The target is the nucleoid-associated protein E4H34_05265 from Alphaproteobacteria.

Target sequence: MREILEQAKQMQQKAADMQRAMADVEVEGAAGGGMVRAVLSGNGVLKRVIIDPSLMKESEREILEDLVVAAHGDAKAKLERRMADEMKELAGKFGLPPGLGI

Starting minibinder: SDFEDADFDSAEDVREFIAEFIKNGSKLSADELMSIMENAVEKAEKALDGGELDKELRKILEKGEKAAEKGNKRELIFDLLPVLIILAKLLS

Predicted starting complex, target first:
């Protein structure tokens, strides 16, 4: 019980530190060979869309729309992977011993 | 999937839940995350009867409730993982 209490306090502090660090993170997704890029914050807010000028014509409208969706999807996947990596680190540091710890 | 039947009956059940939560917990809604947290805290409190660890669990739950009110799902996810790890240790 006392050992678990100390680990709980350390876990909460580490999780808070990781959460704070995520607030400063930006991830960039790309599509169309980098012709469209989308930047998400660590909170998942779309910050910027960067579009190659060659796509700025009426004839390219549908392609541009599709690439924006794809770039956003790529950024979202990277953000989800970053969060999973952070959670794995926390669980590994404070996780159970191999087996049930009997 | 496994999130629907989070019974938390054994340390092994909780560890399996943690593995799935790390992979896919970001797909849960804030309401789903809070329901899971309330259930996990309740189960952990049944293994305890007052004391400092109960207070710590209650602090995490209160923090999670505030995060849910603000729509801060990322904070909820980071609050919930410690609760699950604590529960797994208590059931070991």
């Amino acid at each position: 019980m006392r050992e678990i209490l100390e680990q709980a306090k350390q876990m909460q502090q580490k999780a808070a530190d990781m959460q704070r660090a995520m607030a400063d993170v930006e991830v960039e997704g790309a599509a169309g060979g980098g012709m469209v890029r989308a930047v998400l914050s660590g909170n998942g807010v779309l910050k910027r869309v960067i579009i190659d000028p060659s796509l700025m014509k009426e004839s390219e409208r549908e392609i541009l729309e599709d690439l924006v969706v794809a770039a956003h999807g790529d950024a979202k996947a990277k953000l989800e992977r970053r969060m999973a990596d952070e959670m794995k680190e926390l669980a590994g540091k404070f996780g159970l011993p191999p087996g049930l710890g009997i | 999937s496994d999130f629907e039947d989070a019974d938390f009956d054994s340390a092994e059940d909780v560890r399996e839940f943690i593995a799935e939560f790390i992979k896919n917990g970001s797909k849960l809604s804030a309401d789903e995350l809070m329901s899971i947290m309330e259930n996990a805290v309740e189960k952990a409190e049944k293994a305890l009867d007052g004391g400092e660890l109960d207070k710590e669990l209650r602090k995490i739950l209160e923090k999670g409730e505030k995060a849910a009110e603000k729509g801060n799902k990322r904070e909820l996810i980071f609050d919930l993982l410690p609760v699950l790890i604590i529960l797994a240790k208590l059931l070991s």

All structures here are computed rather than measured, and every verdict on binding comes from a predicted score for the interface.

The first step, L81F in the binder's fourth helix, ranks worse than the starting design, which remains the reference. Leucine lies against target M87 and L90, and phenylalanine keeps these partners while reaching A91. Further along, however, binder P82 loses target L90, and binder L53 and K89 lose target I4. The larger ring may disturb the seating of the helix.

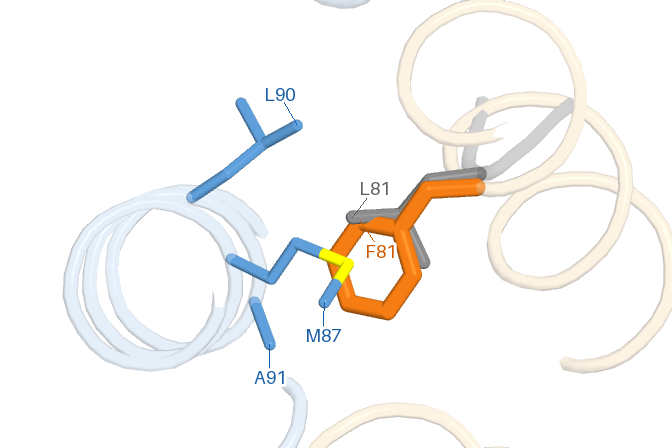
L81F beside target M87, L90 and A91, with the old side chain in gray, the new one in orange and target residues in blue. Throughout, dashed lines are the polar contacts of just the one model drawn; the text goes by what most predictions agree on, which may be fewer bonds.

F78H, in the same helix, is predicted to diminish binding. Phenylalanine rests among target M18, Q19, M22 and E86. Histidine forms hydrogen bonds to Q19 and E86 and touches A15 and L90, but gives up M22, and the binder shifts on the target. Polar bonds seem a poor exchange for a nonpolar ring among these methionines.

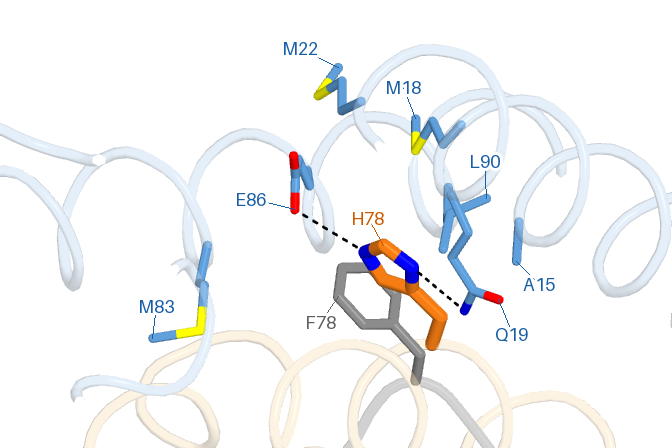
F78H with target M18, Q19, M22 and E86.

F21K+I60F is a far poorer predicted binder. In the reference, F21 of the first helix meets target M87, and I60 of the third meets target Q12. The variant cannot be placed reliably on the target, so its contacts are unknown. A charge beside methionine or a bulky ring beside glutamine could each be responsible.

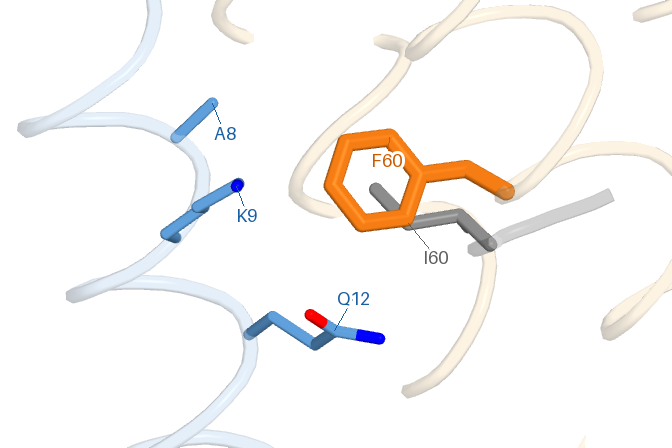
I60F near target A8, K9 and Q12.

E12R leaves the ranking essentially unchanged and is not retained. Neither side chain at this first-helix position makes lasting contact with the target, which probably explains why reversing the charge matters so little.

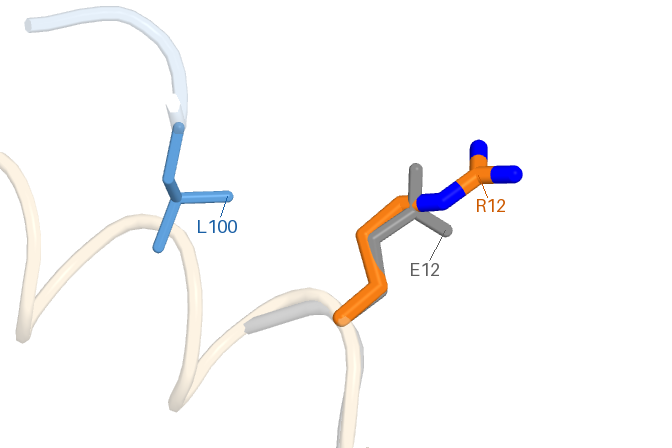
E12R with target L100.

The fourth-helix mutation I86L is inferior by the score. Isoleucine touches target A8 and M11, whereas leucine keeps only A8. Binder P82 also exchanges target L90 for A15. Because the two side chains are isomers, the difference suggests that this nonpolar patch selects for shape, here a branch close to the backbone.

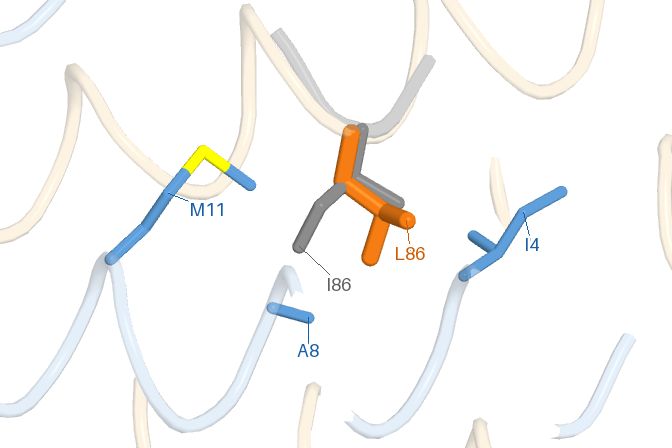
I86L against target I4, A8 and M11.

S26N+I60T ranks level with the reference, which stays in place. In the first helix, serine only grazes target E80, while asparagine lies against it and forms a hydrogen bond. Threonine turns the contact between position 60 and target Q12 into a hydrogen bond as well. These bonds may only repay the cost of displacing water, or be offset as binder F21 loses target M87 and binder K89 loses target I4.

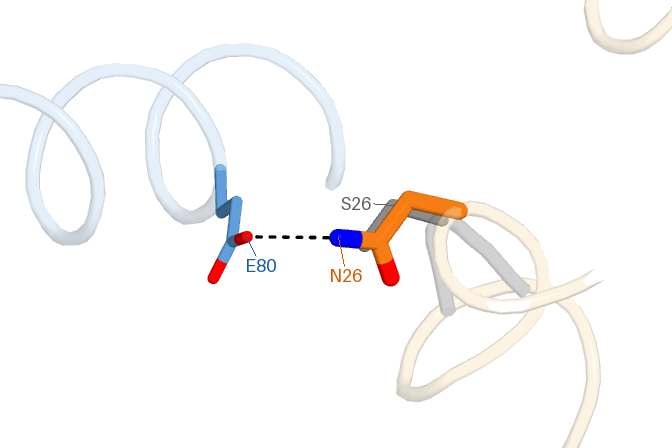
S26N beside target E80.

R74Q+I77M, in the fourth helix, is predicted to boost binding and becomes the reference. Arginine touches target M22 and M83 and forms hydrogen bonds to N43 and the backbone of Q19. Glutamine instead bonds to the backbone of target G42 and rests against N43 and M83. At position 77, methionine keeps target M83 but releases M87, which binder F78 now touches and binder F21 loses. A neutral residue and a flexible neighbor may settle more easily around M83, though their contributions cannot be separated.

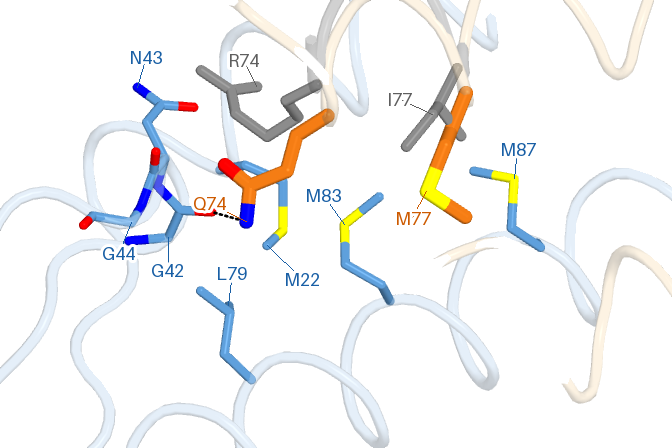
R74Q+I77M among target G42, N43, M83 and M87.

S26A is superior by the score and is carried forward as the new reference. Alanine makes firm contact with target E80, which serine only brushes. Binder F21 regains target M87, and binder I22 and L81 reach target A91, although binder Q74 loses its hydrogen bond to target G42. A small, helix-favoring residue plausibly lets the first helix sit closer.

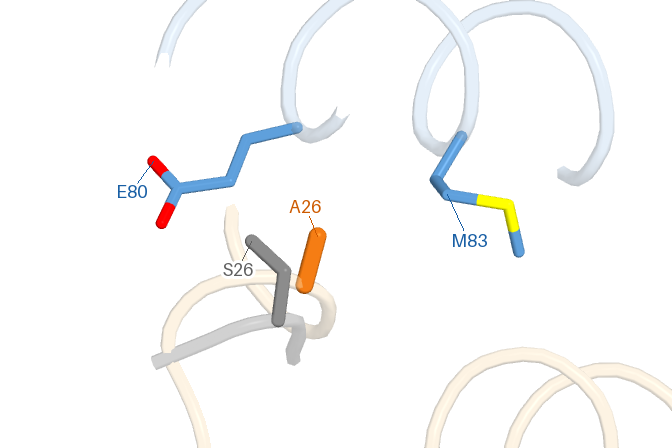
S26A facing target E80 and M83.

With I22M+I60R, the design ranks far worse. In the first helix, I22 lies against target M87, K88 and A91; methionine keeps M87 but trades the others for L96. Arginine at position 60 still touches target Q12. The altered fit at 22 is the more visible change, but the long, charged arginine may share the blame.

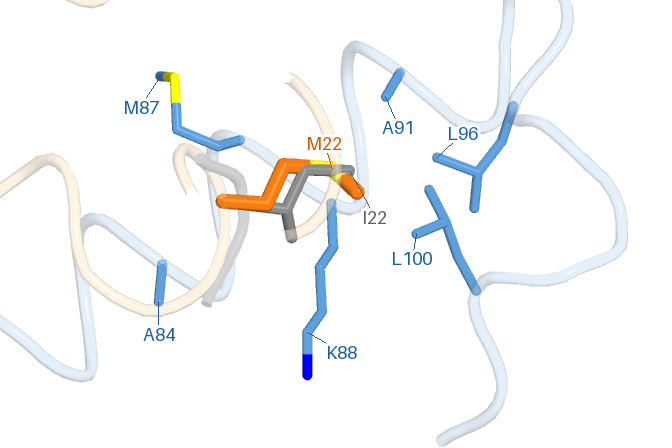
I22M among target M87, K88, A91 and L96.

E75M+K89Y, both in the fourth helix, yields a poorer predicted binder. Glutamate lies along target Q19 and forms a hydrogen bond with it, whereas methionine bonds to it only through backbone. Tyrosine abandons the lysine's contacts with target I4 and Q7 for hydrogen bonds to the backbone of F94 and G95. Binder I22 also loses target A91. Either mutation could be costly, and new contacts, including a bond from binder D79 to target Q19, do not compensate.

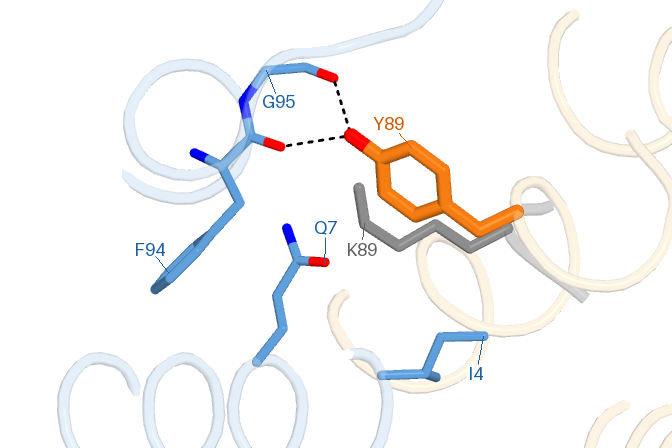
K89Y with target I4, Q7, F94 and G95.

E75M+L81E is inferior to the reference by the score. Methionine touches target Q19 without the glutamate's hydrogen bond. At position 81, glutamate keeps target M87 and L90 but loses A91, as does binder I22. Burying a carboxylate among nonpolar residues is generally unfavorable, although this step does not distinguish that cost from the loss at 75.

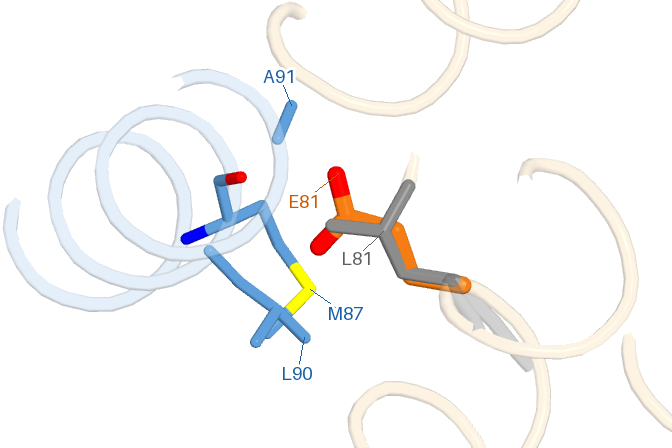
L81E against target M87, L90 and A91.

Q74Y is predicted to leave binding about the same, so glutamine stays. Tyrosine preserves the contacts with target N43 and M83 and extends to G44 and L79. This site beside a target loop appears to have room for a ring without rewarding it.

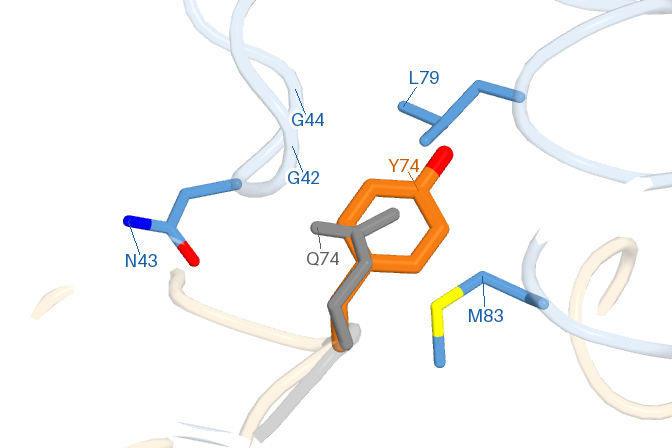
Q74Y near target N43, G44, L79 and M83.

I86L+K89N is predicted to diminish binding sharply. Leucine leaves target A8 and M11 and only skims I4, while the short asparagine keeps target I4 but loses Q7. Nearby, binder L48 and E52 let go of target M1 and L5, respectively. I86L alone was already unfavorable in an earlier reference, and shortening position 89 may further loosen the hold on the target's N-terminal helix.

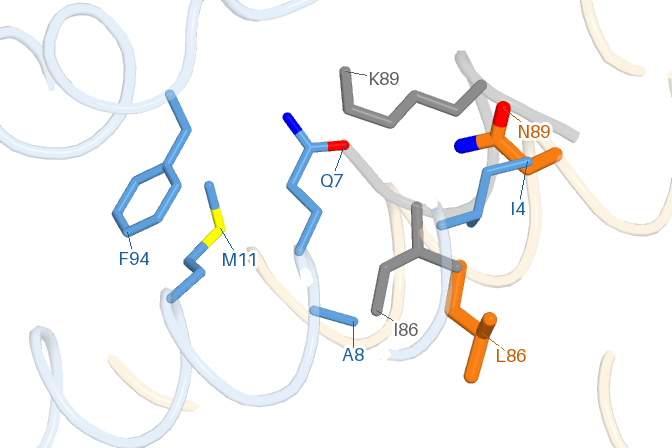
I86L+K89N along target I4, Q7, A8 and M11.

For K89Q, the score shows no real difference, and lysine is kept. Glutamine maintains the contact with target I4 and forms a hydrogen bond to Q7. The positive charge therefore seems dispensable when the side chain still reaches both partners.

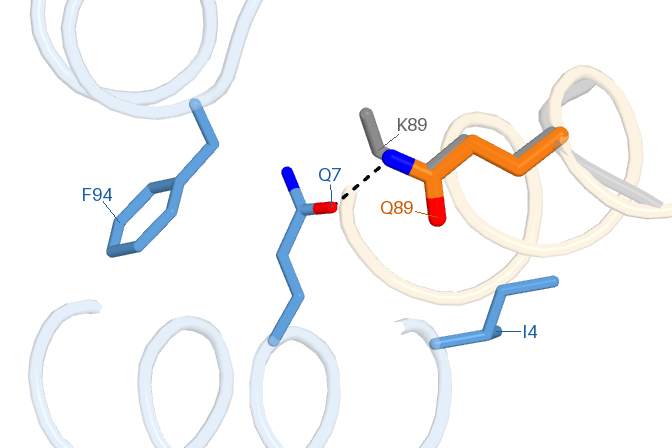
K89Q beside target I4 and Q7.

L53K+I60E, in the third helix, ranks much worse. Leucine covers target I4 and L5, but lysine finds no lasting partner. Glutamate at position 60 moves from target Q12 to K9, and binder E56 forms a salt bridge with that same lysine. Binder I22 and L48 meanwhile lose target M87 and M1, respectively. Removing a nonpolar anchor is a plausible cause, though neither mutation is tested alone.

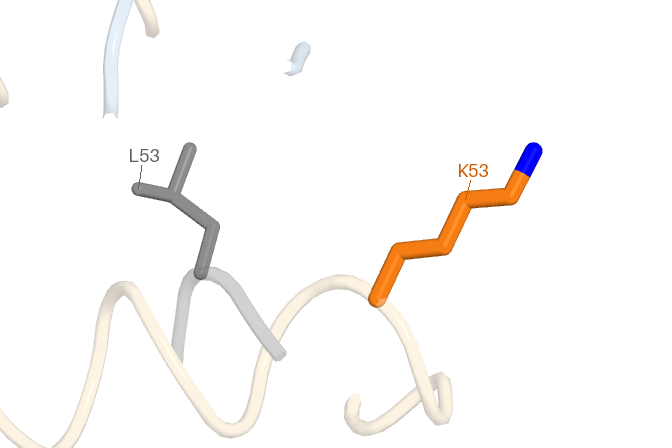
L53K, with the old binder laid onto the new pose and no target residue close enough to be drawn.

I18V+L81I makes a much poorer predicted binder. Valine in the first helix still touches target L96, and isoleucine keeps target M87, L90 and A91, so the direct contacts do not explain the result. Binder F78 does lose target A15 and M87, and binder I22 exchanges target A91 for A84, which suggests that the changes in shape disturb neighboring side chains.

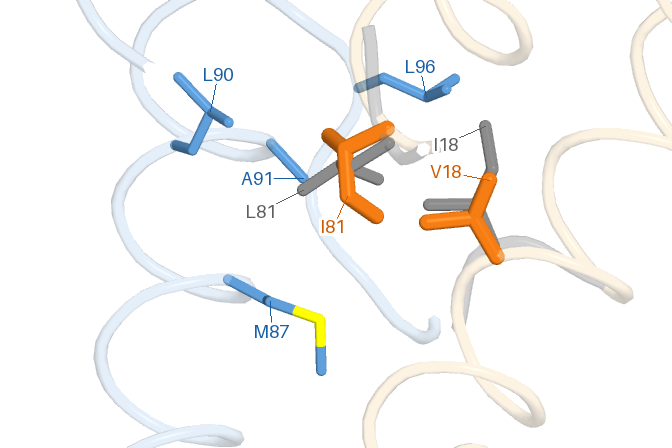
I18V+L81I with target M87, L90, A91 and L96.

A26K is inferior by the score. Lysine touches target E80, as alanine does, but no salt bridge appears despite the opposite charges. Binder I22 loses target A91, and binder F78 loses target A15. The long side chain may undo the close approach that alanine permits.

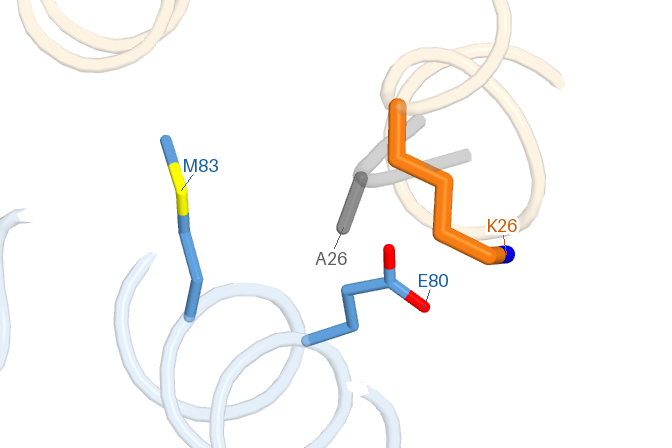
A26K next to target E80 and M83.

The best design overall carries S26A+R74Q+I77M. It ranks far better than the start, and its interface is predicted with confidence.

Final sequence: SDFEDADFDSAEDVREFIAEFIKNGAKLSADELMSIMENAVEKAEKALDGGELDKELRKILEKGEKAAEKGNKQELMFDLLPVLIILAKLLS

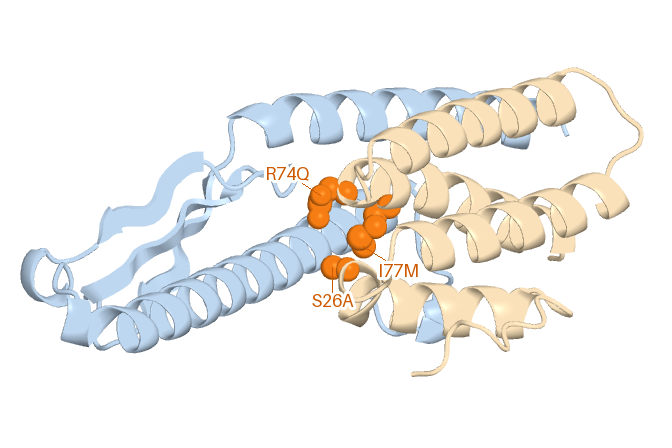
The final complex, with the target in pale blue, the binder in pale orange and the side chains that differ from the start as orange spheres.

The predictions favor a binder that lays well-fitted nonpolar side chains against this target's methionine-rich helices. The binder's fourth helix carries most of the interface: phenylalanine at 78 among target M18, M22 and M87, leucine at 81 against target M87, L90 and A91, and isoleucine at 86 against target A8 and M11. Binder F21 and I22 near target M87, and binder L53 on target I4 and L5, appear to support it, though they are changed only in pairs with position 60.

Around this core, the predictions favor alanine at binder position 26 and the combination of Q74 and M77 beside target M83. Position 74 also tolerates tyrosine, and position 89 accepts lysine or glutamine, both reaching target I4 and Q7. Glutamate at 75, bonded to target Q19, and isoleucine or threonine at 60, facing target Q12, are reasonable choices on evidence from paired mutations. The predictions discourage polar or charged replacements in the nonpolar core, extra bulk at 81, lysine at 26 and even a change of branching at 86. Added hydrogen bonds or contacts bring no predicted gain where the surrounding fit suffers.